User: The target is large ribosomal subunit protein uL11 from Alphaproteobacteria.

Target sequence: MAKKITGYLKLQVPAGSATPSPPIGPALGQRGLNIMEFCKAFNAKTQEMEKGAPVPVVITIFADKTFTFEMKQAPVSYFIKKAAKLKSGSKTPGKSVAGRISAKQVREIAEAKMKDLNADNIDAAMRMVEGSARSMGIEVQG

Starting minibinder: SEERRRLERRIMLNLIRILRKSVEDIREFLREGKMSRAQVRMVLRLYEAQADDRFRGFEVEEELRRQVLEALERIRRLA

Folding the sequences together gives this model.
């Protein structure tokens, strides 16, 4: 007899660093789930990832209070911030630009995120990445 | 109904498993410096609330009630 799904829970969890701290502990606890089991399983599945990278997780909850979870790739904004920090030696007054990334970095991010983006081709994916960068105050240099 | 009683029993058995496993996992997290004793107390409080909810809502066999309370006490000793 297949288990009956009673709900879903969406969280963003740092890779390799899940703990029962808010929001993880209370979110799982309020749904009657095993807080420690999730933290341990998630950390084991993300041990090869960059520690602290934000991982979107969708938890499927069953009537007997067991669960499964599925992980997604880190958001585009994370990769943009990381790329900009690697180039952020600039001491720019005026603060109209929080950081800079190159078109090559935009392409690299777009290629890494292709399967999570709903884009038909690399050019469309790059425009999505560029749009995200601009909304974060990050300039794209051609 | 018989189906409801079977689900309630399975939920209680899962809770006992959860609590017992959590003793081991909390001990490991404490040893590794990944949890504080304040966090153990927070987890304990959440699990106690889960148990209380089930005790009020289900017809719980005395043996299952005893096992839940015993497992909660083991977690309390880690706090």
């Amino acid at each position: 007899m297949a288990k009956k799904i009673t709900g879903y829970l969406k969280l963003q969890v740092p890779a390799g660093s899940a703990t029962p701290s808010p929001p993880i502990g209370p979110a799982l606890g309020q749904r009657g789930l095993n807080i420690m089991e999730f933290c341990k399983a998630f950390n084991a599945k993300t041990q090869e990832m960059e520690k602290g990278a934000p991982v979107p997780v969708v938890i499927t909850i069953f009537a007997d209070k067991t669960f499964t979870f599925e992980m997604k790739q880190a958001p585009v904004s994370y990769f943009i911030k990381k790329a900009a920090k690697l180039k952020s030696g600039s001491k720019t007054p005026g603060k109209s630009v929080a950081g800079r990334i190159s078109a090559k970095q935009v392409r690299e991010i777009a290629e890494a995120k292709m399967k999570d983006l709903n884009a038909d081709n690399i050019d469309a994916a790059m425009r999505m990445v560029e749009g995200s960068a601009r909304s974060m105050g990050i300039e794209v240099q051609g | 109904s018989e189906e409801r009683r079977r689900l309630e029993r399975r939920i209680m058995l899962n809770l006992i498993r959860i609590l017992r496993k959590s003793v081991e996992d909390i001990r490991e997290f404490l040893r590794e410096g990944k949890m504080s004793r304040a966090q153990v107390r927070m987890v304990l409080r959440l699990y106690e609330a889960q148990a209380d909810d089930r005790f009020r809502g289900f017809e719980v066999e005395e043996e299952l009630r005893r096992q839940v309370l015993e497992a909660l006490e083991r977690i309390r000793r880690l706090a």

Model: All structures and binding outcomes here are computed predictions, not measurements.

User: What is the likely consequence for target engagement of tyrosine in place of the binder's Asn14 and threonine in place of Arg54?

Model: Probably weaker engagement. On the binder's first helix, tyrosine only grazes target Asp64 and Thr66, as asparagine does. On the second, threonine loses arginine's faint contact with target Gly32 and Lys65. Binder Leu7 and Ile11 also leave target Asp64, and binder Arg17 loses its salt bridge to target Glu37. Either mutation could be responsible.

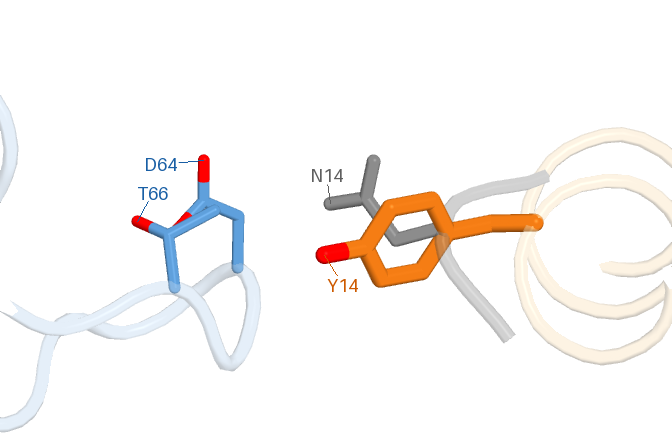
Tyrosine in place of Asn14 near target Asp64 and Thr66, with the old side chain gray, the new one orange and target residues blue. In every panel, a dashed line is a polar contact in that particular model; the text counts only contacts that most of the models share.

User: Would alanine in place of Ser22 disrupt binding?

Model: No, predicted binding looks undisturbed. Serine rests against target Met36, which alanine only brushes, and the binder's Arg17 salt bridge disappears. New packing of binder Val43 against target Ile35 and binder Gln50 against target Gly29 may compensate. The starting sequence remains the working design.

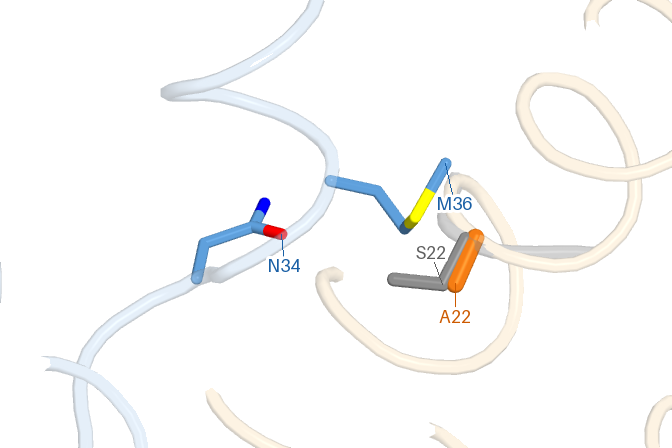
Alanine in place of Ser22, with target Asn34 and Met36.

User: Can a variant with arginine in place of Ile11 and leucine in place of Ile26 out-bind the working design?

Model: No, it is predicted to fall short. Ile11 lies against target Asp64 and Lys65, whereas arginine finds no stable partner. Leucine preserves position 26's contact with target Met36, but binder Leu7, Arg17 and Ser22 lose contacts. Exchanging a compact hydrophobic group for a flexible, charged one may be the cause, though the mutations are not separated.

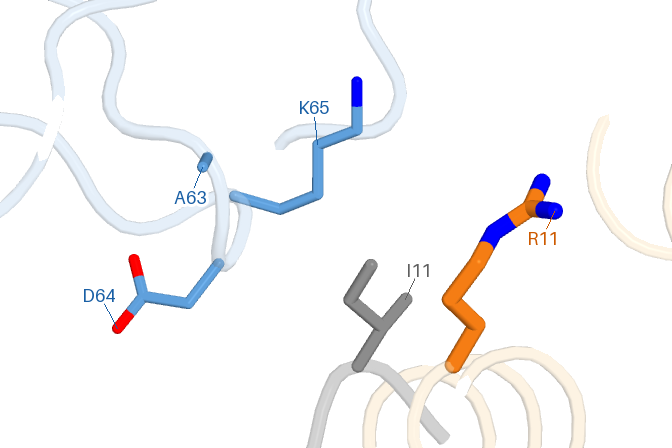
Arginine in place of Ile11, with target Ala63, Asp64 and Lys65.

User: Does methionine in place of Phe29, with aspartate in place of Arg54, leave affinity intact?

Model: No, predicted affinity drops. The binder's Phe29 ring normally sits against target Met36 and Cys39, and aspartate reverses the charge at position 54. This variant cannot be placed reliably on the target, so there are no new contacts to explain the loss.

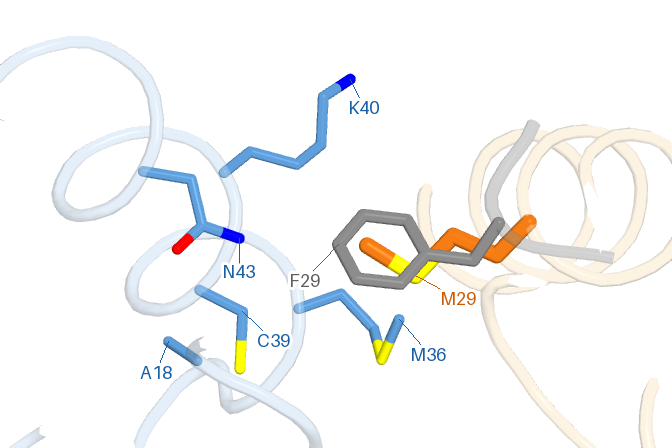
Methionine in place of Phe29, with target Met36, Cys39 and Lys40.

User: Does lysine in place of Arg10, with glycine in place of Arg17, improve binding, or is it a liability?

Model: Neither; the pair is predicted to be neutral. Lysine still touches target Asp64 but lacks arginine's salt bridge, and glycine removes the bridge to target Glu37. These charge pairs seem dispensable here, perhaps because water competes for them.

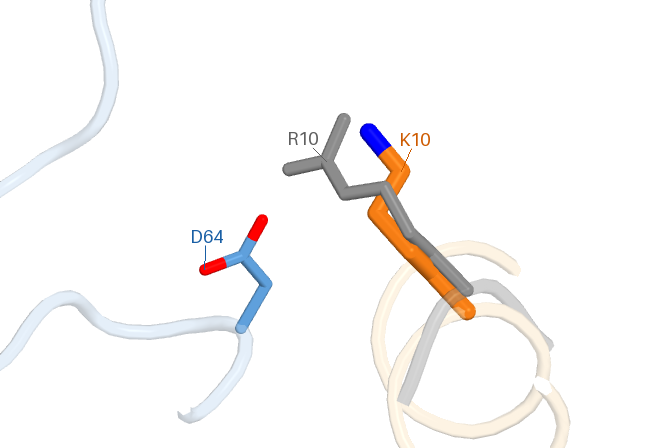
Lysine in place of Arg10, with target Asp64.

User: Predict what glutamate in place of both Gln39 and Met42 does to target engagement.

Model: Probably no change. Both sit on the binder's second helix. Glu39 retains glutamine's hydrogen bond to target Ser21, while Glu42 gives up methionine's packing against target Pro22 and only skims Pro26. That packing appears to contribute little.

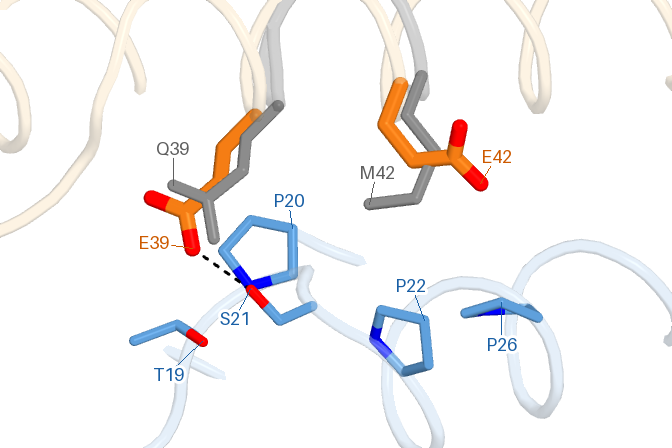
Glutamate in place of Gln39 and Met42, with target Ser21, Pro22 and Pro26.

User: Would glutamate in place of Gln39 disrupt binding by itself?

Model: No, modelled binding is about the same. Glutamate resembles glutamine in size and can also accept a hydrogen bond, which may be why the link to target Ser21 survives.

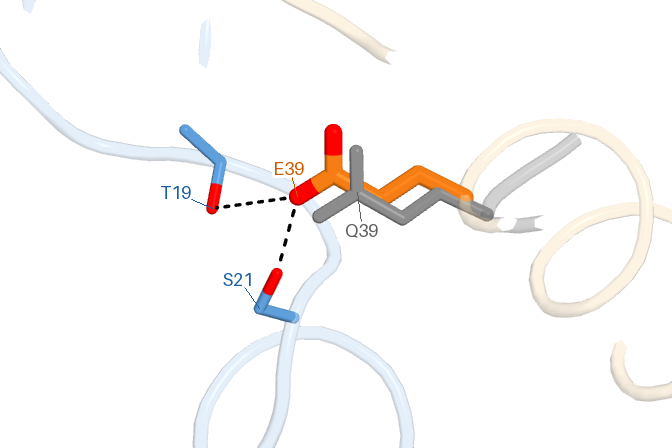
Glutamate in place of Gln39, with target Thr19 and Ser21.

User: Can the variant with tyrosine in place of Gln39 out-bind the working design?

Model: No, it is expected to fall short. Its position on the target is uncertain, so the fate of the hydrogen bond to target Ser21 is unknown. A bulky, rigid ring may fit this target loop poorly, but that is conjecture.

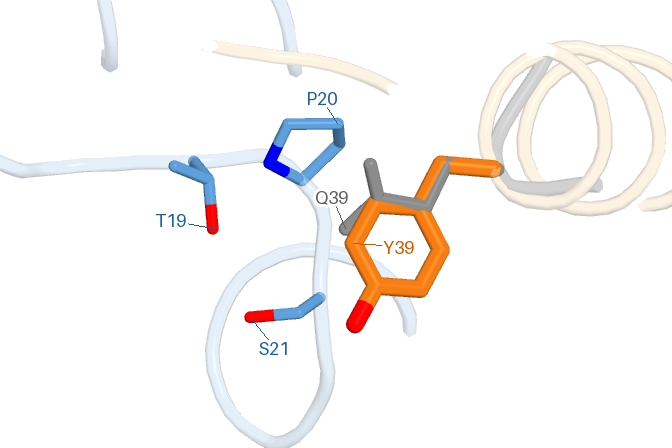
Tyrosine in place of Gln39, with target Thr19, Pro20 and Ser21.

User: Does lysine in place of Arg10 alone leave affinity intact?

Model: Yes, computed affinity is intact. Lysine loses arginine's packing against target Asp64 but this time keeps the salt bridge, consistent with their shared positive charge. Binder Arg17 loses its bridge to target Glu37 at no evident cost. The working design is still the starting sequence.

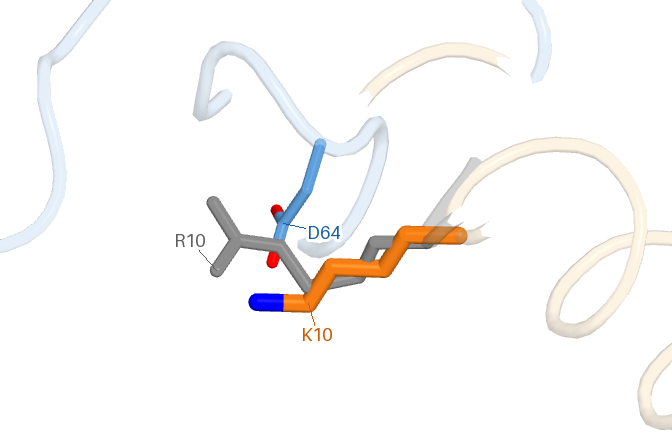
Lysine in place of Arg10, beside target Asp64.

User: Does methionine in place of Gln39, with glutamate in place of Met42, improve binding, or is it a liability?

Model: It improves predicted binding, and both mutations enter the working design. Met39 exchanges the hydrogen bond to target Ser21 for packing against target Pro20. Glu42 loses the contact with target Pro22 and finds no lasting replacement. The neutral double-glutamate variant differs only at position 39, so methionine makes the difference in this background, plausibly because its flexible, nonpolar chain suits the proline ring.

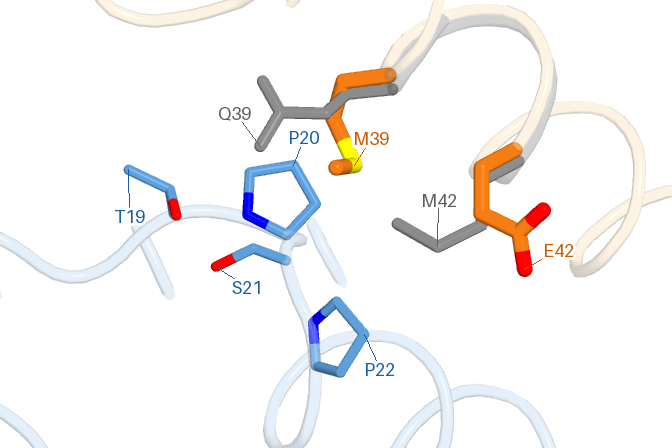
Methionine in place of Gln39 and glutamate in place of Met42, with target Pro20, Ser21 and Pro22.

User: What happens to target engagement with leucine in place of Phe29 and glutamate in place of Gln67?

Model: It probably weakens. Leucine hardly reaches target Met36 and loses target Cys39, while position 67, on the third helix, has no persistent contact before or after. Binder Val43 and Tyr47 gain packing against target Met36, but binder Asp25 loses it. The binder also loses Glu28's salt bridge to target Lys40 and Asn14's hydrogen bond to the target Asp64 backbone. The missing ring is the likelier cause, though it is not isolated.

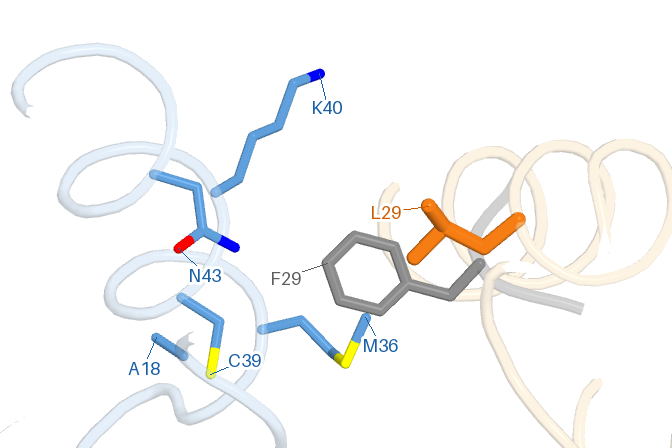
Leucine in place of Phe29, with target Met36, Cys39 and Lys40.

User: Would lysine in place of Arg54 disrupt binding?

Model: Yes, binding is predicted to suffer. In the working design, arginine lies near the similarly charged target Lys65. Lysine makes no sustained contact, and binder Leu7 comes away from target Asp64. Leaving a like charge should help if anything, so the contacts do not explain this well.

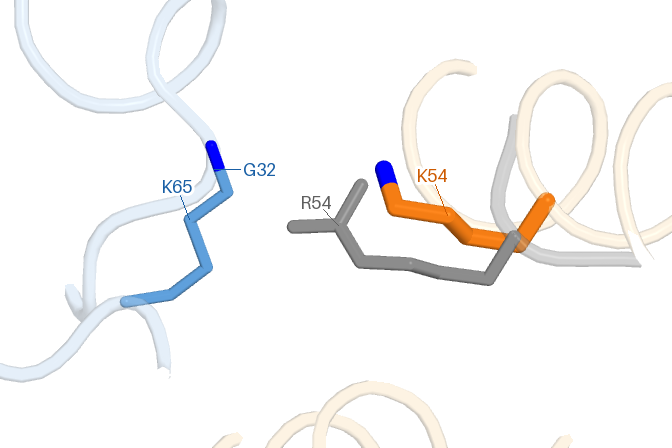
Lysine in place of Arg54, with target Gly32 and Lys65.

User: Can a variant with serine in place of Leu46 and leucine in place of Tyr47 out-bind the working design?

Model: No, its predicted binding is weaker. Leu46 covers target Gly25, Pro26 and Ile35. Tyr47 also leans on Ile35 and hydrogen-bonds to target Asn34 and the backbone of Ile35 and Met36. The replacements make only glancing contacts, and binder Leu7, Ile11 and Asn14 lose interactions too, although Val43 gains one with target Met36. Lost nonpolar surface and lost hydrogen bonds could both contribute.

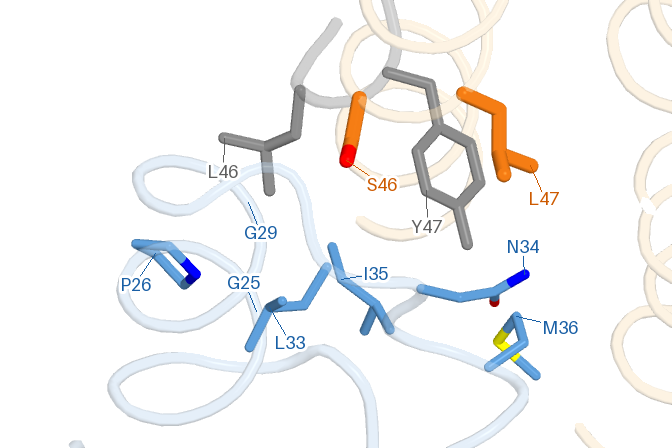
Serine in place of Leu46 and leucine in place of Tyr47, with target Gly25, Pro26, Asn34, Ile35 and Met36.

User: Does serine in place of Ile18 leave affinity intact?

Model: No, predicted affinity actually increases, by a large margin, and Ser18 joins the working design. On the first helix, isoleucine simply rests against target Asn34. Serine keeps that contact, hydrogen-bonds to Asn34 through its own backbone, and also hydrogen-bonds to target Glu37.

Target Asn34 gains a hydrogen bond from binder Ser22 and packing from binder Tyr47, while binder Arg54 now hydrogen-bonds to the target Gly32 backbone. Binder Lys21 no longer sits near the like charge of target Lys40, though binder Leu46 loses target Pro26. A smaller, polar side chain seems to let both helices settle around this polar spot.

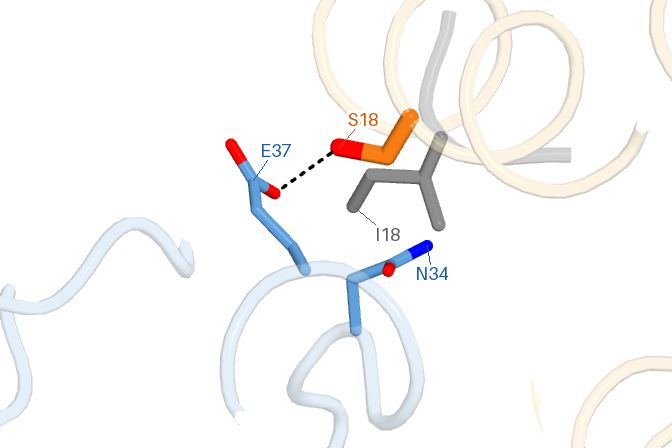
Serine in place of Ile18, with target Asn34 and Glu37.

User: Does tryptophan in place of Asp25, with isoleucine in place of Phe29, improve binding, or is it a liability?

Model: It is predicted to be a severe liability. Tryptophan keeps aspartate's packing against target Met36 and Lys40 but cannot form its salt bridge to Lys40. Phe29 spans target Met36, Cys39 and Lys40, whereas isoleucine merely grazes Met36. Binder Val43 and Tyr47 pick up contacts with that methionine, and binder Arg10 loses its salt bridge. The missing charge, the missing phenyl ring or both may be responsible.

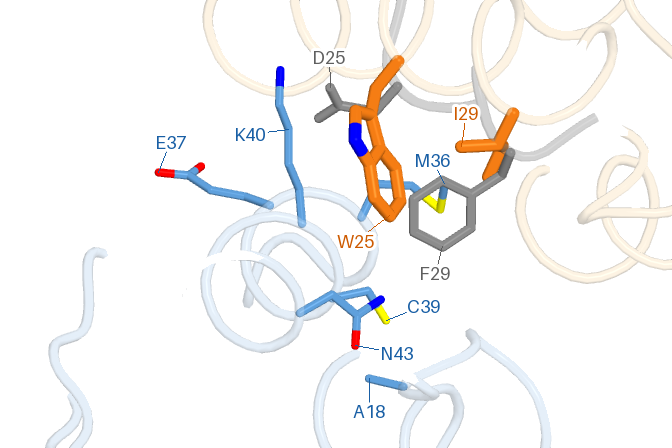
Tryptophan in place of Asp25 and isoleucine in place of Phe29, with target Met36, Cys39 and Lys40.

User: Predict the consequence for target engagement of arginine in place of Leu7 and phenylalanine in place of Tyr47.

Model: Probably much weaker engagement. Arginine loses leucine's packing against target Ala63 and Asp64. Phenylalanine still touches target Asn34 but, lacking the hydroxyl, makes none of tyrosine's hydrogen bonds, and it also leaves target Ile35. Binder Ser18 gains a hydrogen bond to target Asn34, while binder Arg10 and Ile11 lose their hold on target Asp64 and Lys65, respectively. Both sites deteriorate, so neither mutation can be singled out.

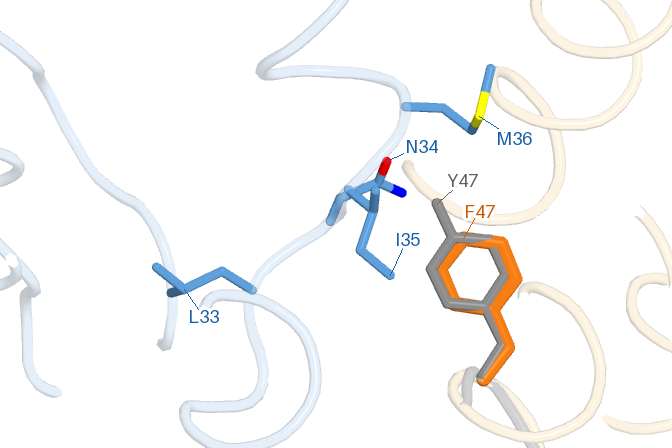
Phenylalanine in place of Tyr47, with target Asn34, Ile35 and Met36.

User: Which design is best overall?

Model: The working design carrying Ser18, Met39 and Glu42, which is predicted to bind far better than the start and has a confidently modelled interface.

Final sequence: SEERRRLERRIMLNLIRSLRKSVEDIREFLREGKMSRAMVREVLRLYEAQADDRFRGFEVEEELRRQVLEALERIRRLA

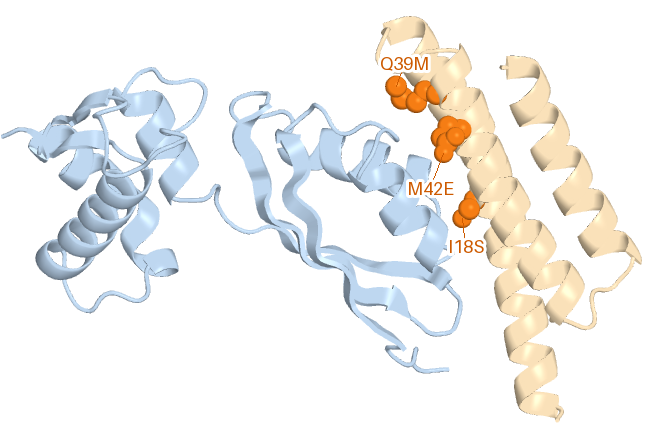
The final complex, with the target pale blue, the binder pale orange and side chains that differ from the start as orange spheres.

User: What does this target want from a binder?

Model: The predictions favor hydrogen bonds around target Asn34, flanked by nonpolar packing. The clearest evidence is for a small, polar serine at binder position 18. They also favor methionine at binder position 39 against target Pro20, at least alongside Glu42.

Paired mutations suggest, less firmly, keeping the binder's Tyr47 for its hydrogen bonds, Leu46 against target Ile35, aromatic Phe29 over target Met36 and Cys39, acidic Asp25 beside target Lys40, and hydrophobic Leu7 and Ile11 around target Asp64. Binder positions 10, 17, 22 and 42 tolerate the mutations tried in the starting design, although Ser22 later joins the hydrogen-bond network.

The predictions argue against tyrosine at binder position 39 and lysine in place of Arg54. More tentatively, they favor avoiding arginine at 7 or 11, aliphatic replacements for Phe29, and any loss of the Tyr47 hydroxyl.